# A nanobody against zinc finger CCCH domain-containing protein 48-like

The starting nanobody lies across a patch of strands and loops on its target, zinc finger CCCH domain-containing protein 48-like from Pentapetalae, of which this sequence may be one domain. Its CDR1 rests on target Y36, P74 and T75, CDR2 follows target Y36 to N39, and CDR3 reaches target D7 to Y9, E33 and I35. Framework R45 and K64 form salt bridges with target E33 and D41.

Target: MSVLCWDNYLLSCSLDQTIKVWASASTGAGEIEVIYTQNEDHGVLALKGMHDMEGKPILLCACNDDTVHLYELPTFVERGKIYSRREVLVLQVAPTHGLFFTGDGAGTLSVWKWSGESKQALL

Starting nanobody: QVQLQESGGGLVQPGGSLRLSCAASGSTSSIDINGWYRQAPGKQRELVAAINSDGGTNYADSVKGRFTISRDNAKNTVYLQMNSLKPEDTAVYYCTALVWRYSAYYWGQGTQVTVSS

Predicted complex (target, then binder):
Amino acid sequence: MSVLCWDNYLLSCSLDQTIKVWASASTGAGEIEVIYTQNEDHGVLALKGMHDMEGKPILLCACNDDTVHLYELPTFVERGKIYSRREVLVLQVAPTHGLFFTGDGAGTLSVWKWSGESKQALL
Amino acid sequence: QVQLQESGGGLVQPGGSLRLSCAASGSTSSIDINGWYRQAPGKQRELVAAINSDGGTNYADSVKGRFTISRDNAKNTVYLQMNSLKPEDTAVYYCTALVWRYSAYYWGQGTQVTVSS
Repeated sequence: MSVLCWDNYLLSCSLDQTIKVWASASTGAGEIEVIYTQNEDHGVLALKGMHDMEGKPILLCACNDDTVHLYELPTFVERGKIYSRREVLVLQVAPTHGLFFTGDGAGTLSVWKWSGESKQALL
Repeated sequence: QVQLQESGGGLVQPGGSLRLSCAASGSTSSIDINGWYRQAPGKQRELVAAINSDGGTNYADSVKGRFTISRDNAKNTVYLQMNSLKPEDTAVYYCTALVWRYSAYYWGQGTQVTVSS
């Protein structure tokens, strides 16, 4: 399970194949509650947030099927999906918009530049 | 503010169908995600289906292939078509609306669906 803070929301991922979005209850009682669940087809290992080259918020979601999904927030529209040779063990986001890194179980380090239509590794 | 009103619940035999409706009023243009949740007695509420602004859909595994979420933007209404209903689908169904930029989520009052012979 991994946890990410974005704006006033908390996002969590799980091997139960979900990403959950948590927020304070609308009653103002100080509780947090799940306000949205994104169902995936595989266990979700890690989340990272970045912005694309247009400044749009993108959620990176590494799954245990050797993929990383890219969702635009807040709508969870899927913007893209990348495939790795092995499970992605490390996700890191560069300060430059649209750049991120994956480290997989085969020891491959990849650099990605997300420009909307391009999904190619830059190594 | 957004107000949500569910309708279409009721008693149905196993294998039957129901169509739930959720009418939205108020500041509806800001909604990012519409959804349906359900809660059975003694259980935690769970997401059933959601539809985003692009029309992309998200379903719980337990309802895939049987339930369909859709939206009519002209009527500000979200639907849940429930087919091949099973006793385990018995629950109160709530429609929801997420407005991310205001950190707001809205729930309807719920409509009971009972699947029983």

All structures and binding outcomes here are computed predictions, not measurements. Numbering runs sequentially along each chain, without an antibody scheme. Each variant is built on and compared with the reference, the best design so far.

## I33V

Binder I33, in CDR1, packs against target Y36 and T75. Introducing I33V decreases predicted affinity. The variant has no reliable pose, but losing a methyl group plausibly leaves this largely nonpolar patch less well covered.

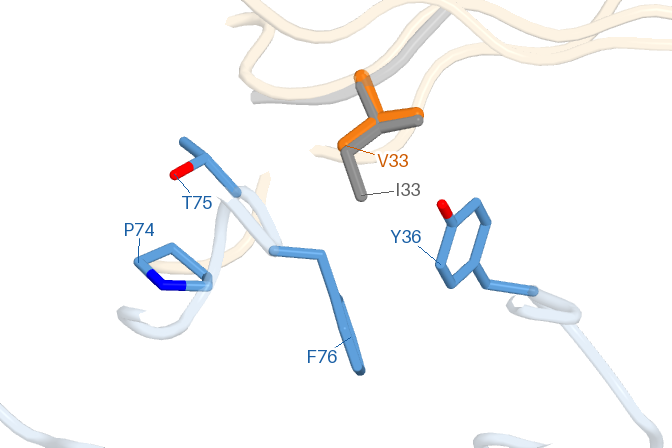
I33V overlaid on the reference pose near target Y36, P74 and T75, with the old side chain gray, the new one orange and target residues blue. Dashes in these pictures mark polar contacts in a single prediction; only those that persist from model to model count as bonds in the text.

## A104I and Y105L

In CDR3, A104 grazes target Y9, while Y105 hydrogen-bonds to target E33 and packs on E33 and I35. For the A104I/Y105L variant, we'd expect weaker binding than the reference's. Its placement is uncertain, and either added bulk at 104 or loss of the ring at 105 could be responsible.

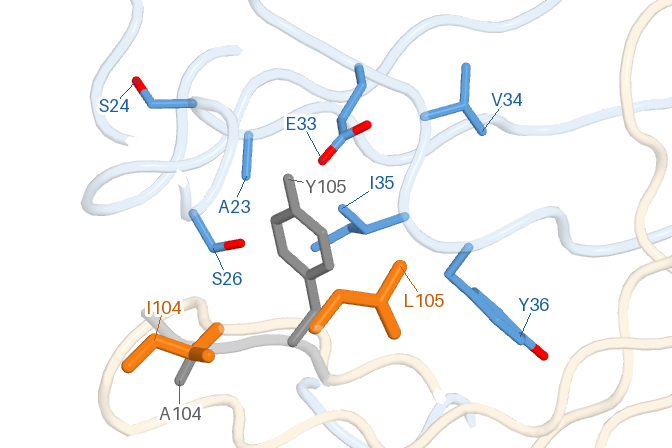
A104I and Y105L overlaid on the reference pose near target E33, V34 and I35.

## S103Q and Y105H

CDR3 residues S103 and Y105 hydrogen-bond to target N8 and E33, respectively. Next to the reference, the S103Q/Y105H variant is predicted to bind worse. No dependable pose emerges. Both replacements can hydrogen-bond, but their different reach may not suit these partners.

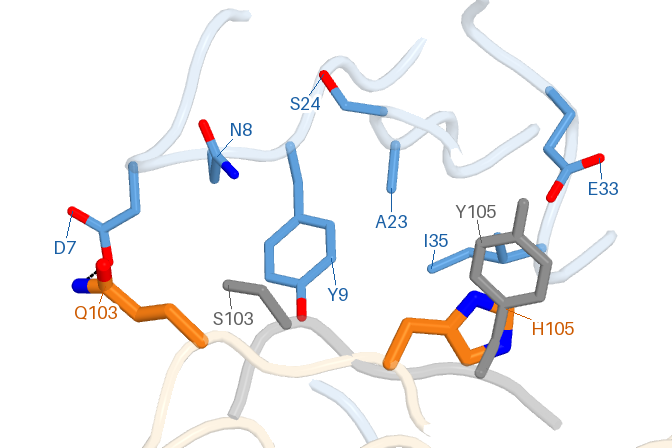
S103Q and Y105H near target N8, E33 and I35.

## N52G

N52, in CDR2, packs on target T75 and hydrogen-bonds to its backbone. Introducing N52G lowers predicted affinity. The complex cannot be modelled confidently, though removing the side chain probably costs an anchor on this target loop.

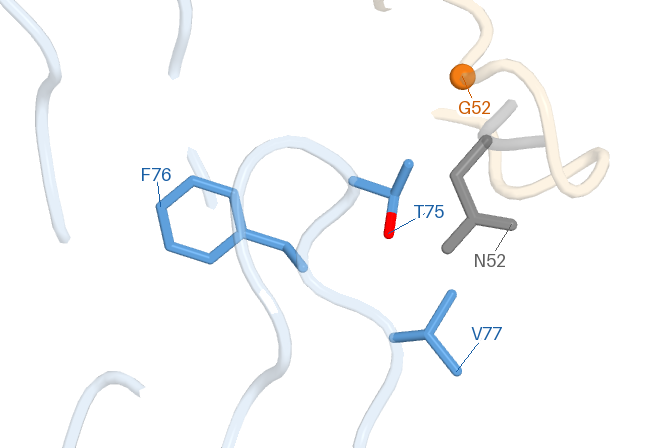
N52G near target T75, F76 and V77.

## Y59L

Y59, in CDR2, hydrogen-bonds through its backbone to target N39. For Y59L, we'd expect binding on par with the reference's, although the pose is doubtful. A backbone contact need not depend on the side chain, which may explain the tolerance. The substitution is not kept.

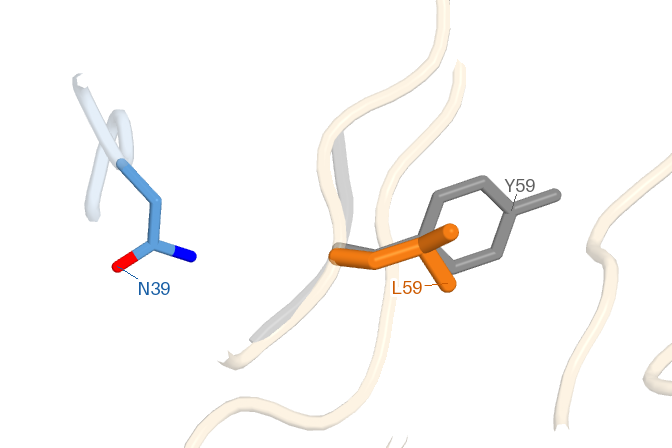
Y59L beside target N39.

## N58H

N58, in CDR2, hydrogen-bonds to target Y36 and N39 and to the backbone of T37 and N39, and packs on Q38. The N58H variant is predicted to bind worse than the reference. Its pose is unresolved, but a bulkier ring seems unlikely to reproduce the small amide's network.

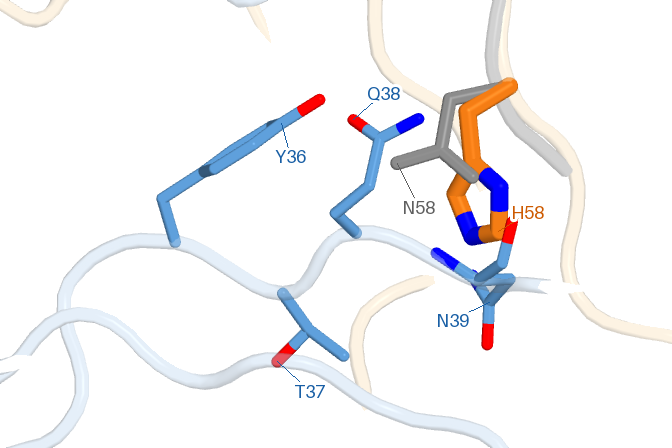
N58H overlaid on the reference pose beside target Y36 to N39.

## Y105W

Binder Y105 lies on target E33 and I35, hydrogen-bonding to E33. Introducing Y105W leaves predicted affinity essentially unchanged. Tryptophan gives up that bond but extends the packing to target V34. Binder N52 and W100 gain contacts with target F76, while S103 loses its bond to target N8. Gains and losses appear to cancel, and tyrosine stays.

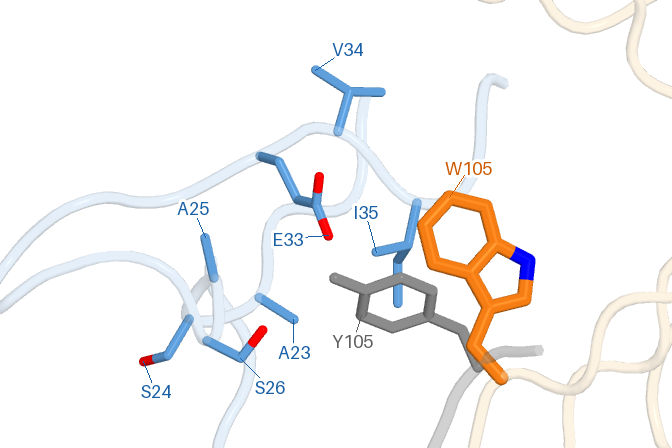
Y105W near target E33, V34 and I35.

## D32F and W100N

D32, in CDR1, packs on target P74. W100, in CDR3, hydrogen-bonds to target D7 and, through its backbone, to Y9, and packs on Y9, V21, L73 and P74. For D32F/W100N, we'd expect weaker binding than the reference's. No trustworthy pose results. Asparagine may be too polar for this patch, or phenylalanine too bulky at 32.

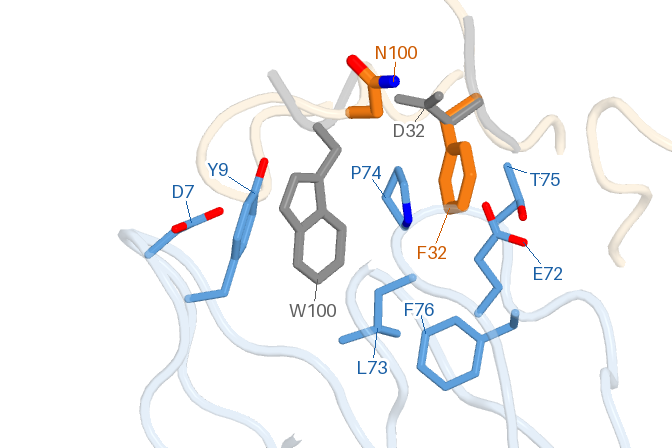
D32F and W100N overlaid on the reference pose near target D7, Y9, L73 and P74.

## D54G and Y59R

In CDR2, D54 packs on target V77, and the backbone of Y59 bonds to target N39. Next to the reference, the D54G/Y59R variant is predicted to bind better, and both substitutions are carried forward.

G54 only brushes target T75, and R59 makes no lasting contact. Binder I33, N58 and K64 also lose contacts with target T75, Q38 and D41, respectively. These losses do not explain the gain. Glycine may let the loop settle differently, but neither substitution can be credited alone.

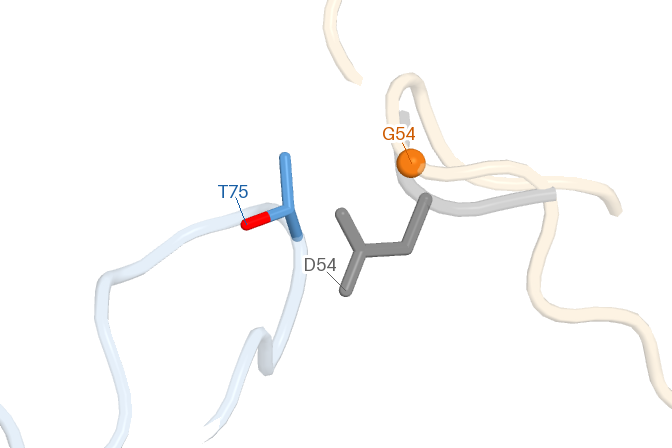
D54G near target T75, with the old binder overlaid on the new pose.

## W100I

In the new reference, binder W100 packs only on target Y9. Introducing W100I increases predicted affinity, and this variant becomes the reference. Isoleucine packs on both target N8 and Y9, while binder L98 gains target A23 and N52 bonds to the backbone of target P74. A compact hydrophobic side chain may let the neighboring residues seat more closely.

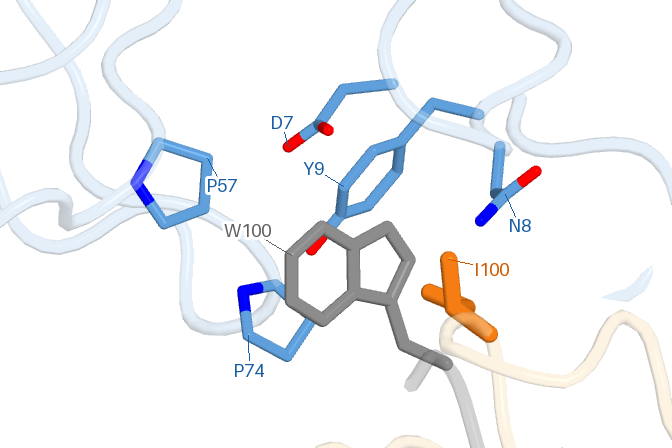
W100I near target N8, Y9 and P74.

## Y105H

Binder Y105 now packs on target A23, S24, A25 and I35, with its backbone bonded to S26. For Y105H, we'd expect binding on par with the reference's. Histidine retains target I35 and hydrogen-bonds to the backbone of S24, apparently trading packing for a polar contact. This position seems to accept different rings, and tyrosine is retained.

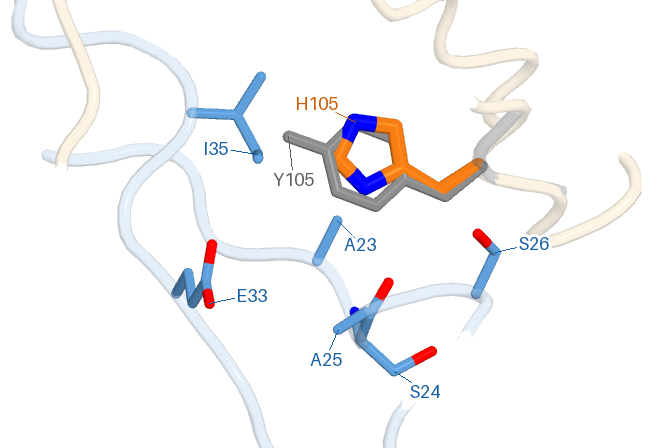
Y105H near target A23 to S26 and I35.

## I33L and Y106L

Binder I33 now sits on target V21, I35 and Y36, while Y106, in CDR3, skims target S26. The I33L/Y106L variant is predicted to bind far worse than the reference and has no reliable pose. Leucine's different branching may fit poorly at 33, or Y106 may help support CDR3.

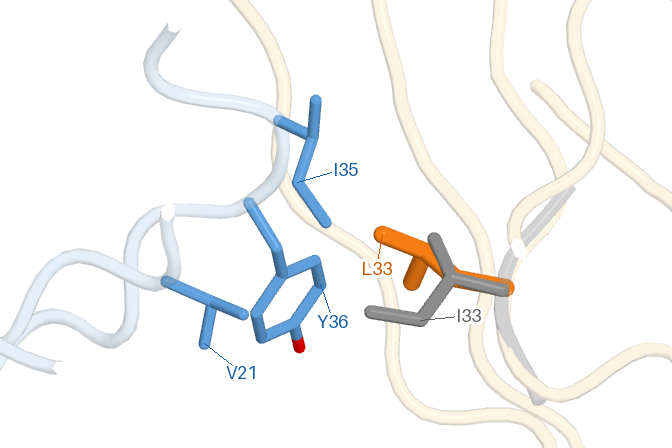
I33L near target V21, I35 and Y36.

## G54S

Binder G54 makes only glancing contact with target T75. Introducing G54S sharply decreases predicted affinity and leaves the pose uncertain. So slight a contact cannot account for this. The current arrangement may need a backbone conformation, or a close approach, that glycine permits.

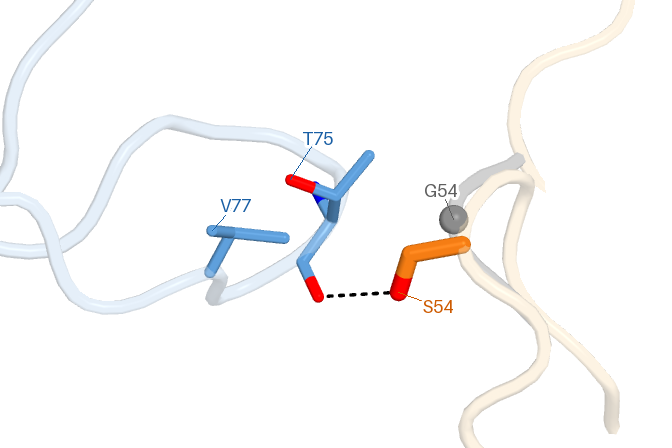
G54S near target T75 and V77.

## D32Y and A50F

Binder D32 rests on target P74, and A50, in CDR2, lightly touches target I35 and Y36. For D32Y/A50F, we'd expect much weaker binding than the reference's. No convincing pose is found. Either ring could crowd the interface, since light contact does not guarantee spare room.

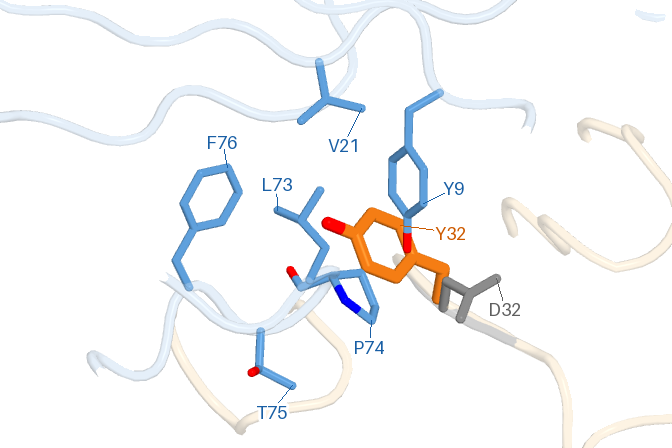
D32Y overlaid on the reference pose near target L73, P74 and T75.

## N52Q and S103L

Binder N52 hydrogen-bonds to target Y36 and the backbone of P74 and T75, while S103 grazes target N8. Next to the reference, N52Q/S103L is predicted to bind far worse, with no dependable pose. Glutamine's extra methylene may push the amide past its partners, though leucine beside polar N8 could also contribute.

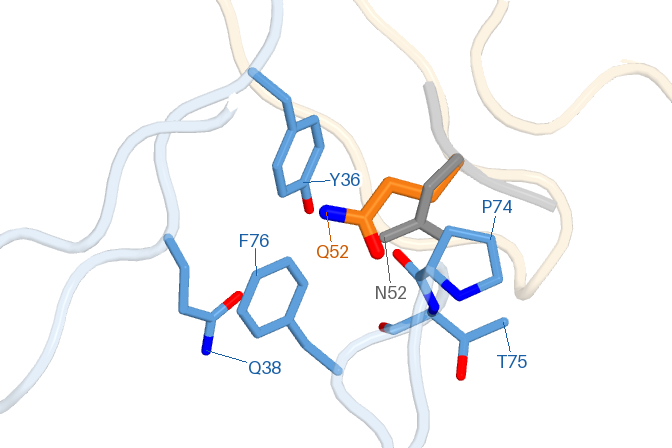
N52Q overlaid on the reference pose near target Y36, P74 and T75.

## G54T and S103L

Binder G54 and S103 sit at the edge of contact with target T75 and N8, respectively. Introducing G54T and S103L greatly lowers predicted affinity, and the pose is unresolved. Branched threonine probably shares serine's difficulty at 54, but the effect of S103L is not isolated.

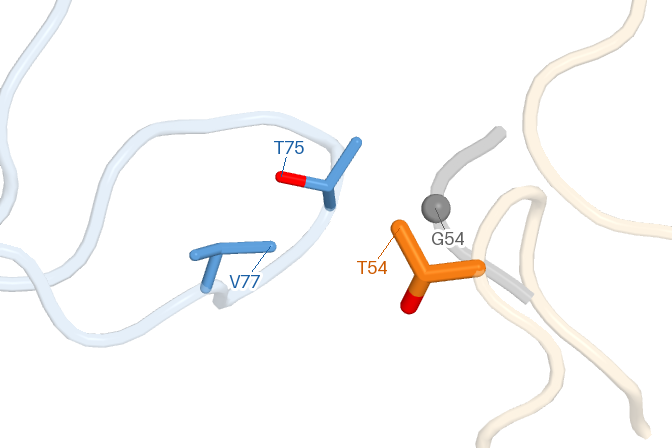
G54T near target T75 and V77.

## S103R

Binder S103 just reaches target N8. For S103R, we'd expect binding on par with the reference's. Arginine hydrogen-bonds to N8 and packs against it, but binder Y105 loses its backbone bond to target S26. One contact seems to replace another, and serine remains.

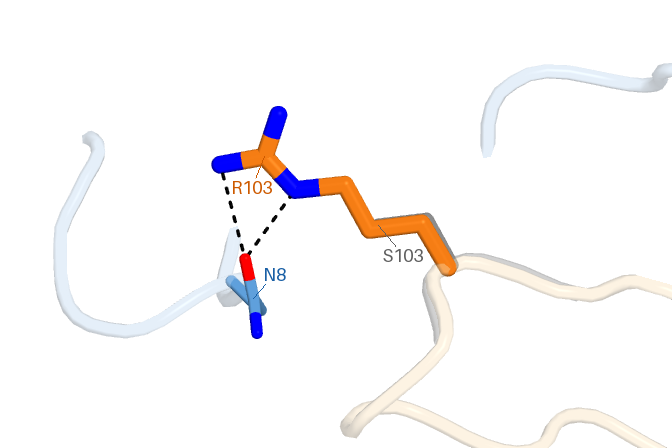
S103R beside target N8.

## N58Y

Binder N58 now only brushes target Y36, T37 and N39. The N58Y variant is predicted to bind far worse than the reference. It lacks a reliable pose, but together with N58H it suggests that there is little room for a ring against this target strand.

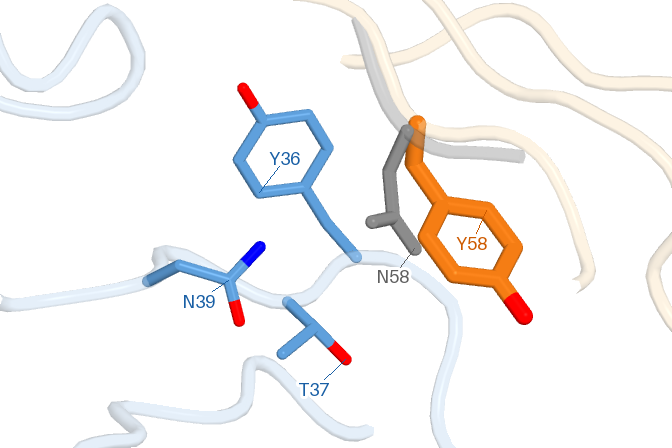
N58Y overlaid on the reference pose near target Y36, T37 and N39.

## I33F

Binder I33 packs on target V21, I35 and Y36. Introducing I33F greatly increases predicted affinity, and the substitution is kept. Phenylalanine preserves those contacts and adds target Y9 and P74, while the backbone of binder I100 gains a hydrogen bond to target N8. The broad ring appears to span a hydrophobic patch that the aliphatic side chains only partly cover.

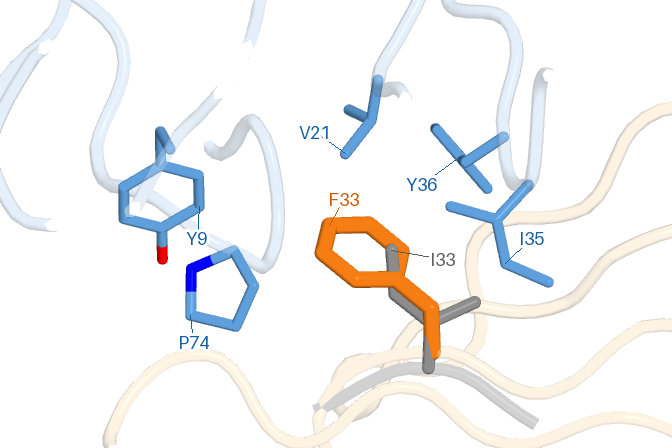
I33F among target Y9, V21, I35, Y36 and P74.

## The resulting design

The best design carries I33F, D54G, Y59R and W100I. It has a confidently modelled interface and is predicted to bind far better than the starting nanobody.

Final nanobody: QVQLQESGGGLVQPGGSLRLSCAASGSTSSIDFNGWYRQAPGKQRELVAAINSGGGTNRADSVKGRFTISRDNAKNTVYLQMNSLKPEDTAVYYCTALVIRYSAYYWGQGTQVTVSS

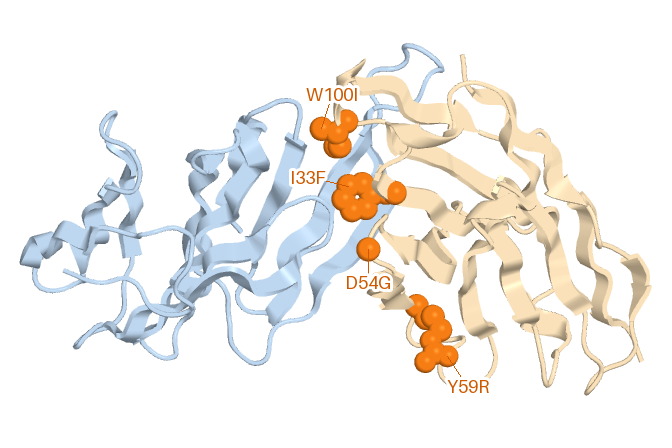
The final complex, with the target pale blue, the binder pale orange and side chains that differ from the start as orange spheres.

## What the predictions favor

The predictions favor covering the target's hydrophobic patch of Y9, V21, I35, Y36 and P74 with phenylalanine at binder position 33. Beside it, compact isoleucine is preferred to tryptophan at 100, against target N8 and Y9. Binder L98 and Y105 cover target A23 and I35, and other rings are tolerated at 105.

Around this core, short amides suit binder positions 52 and 58, where they bond to the target backbone at T75 and T37. Glycine is favored at 54. The framework also contributes, with R45 pairing with target E31 and E33, and Y37 and L47 lying along target E33 to I35.

The predictions argue against valine at binder position 33, glycine at 52, serine at 54 and rings at 58. Aromatics at 32 or 50, glutamine at 52 and leucine at 103 are also suspect, though each appears only alongside another substitution.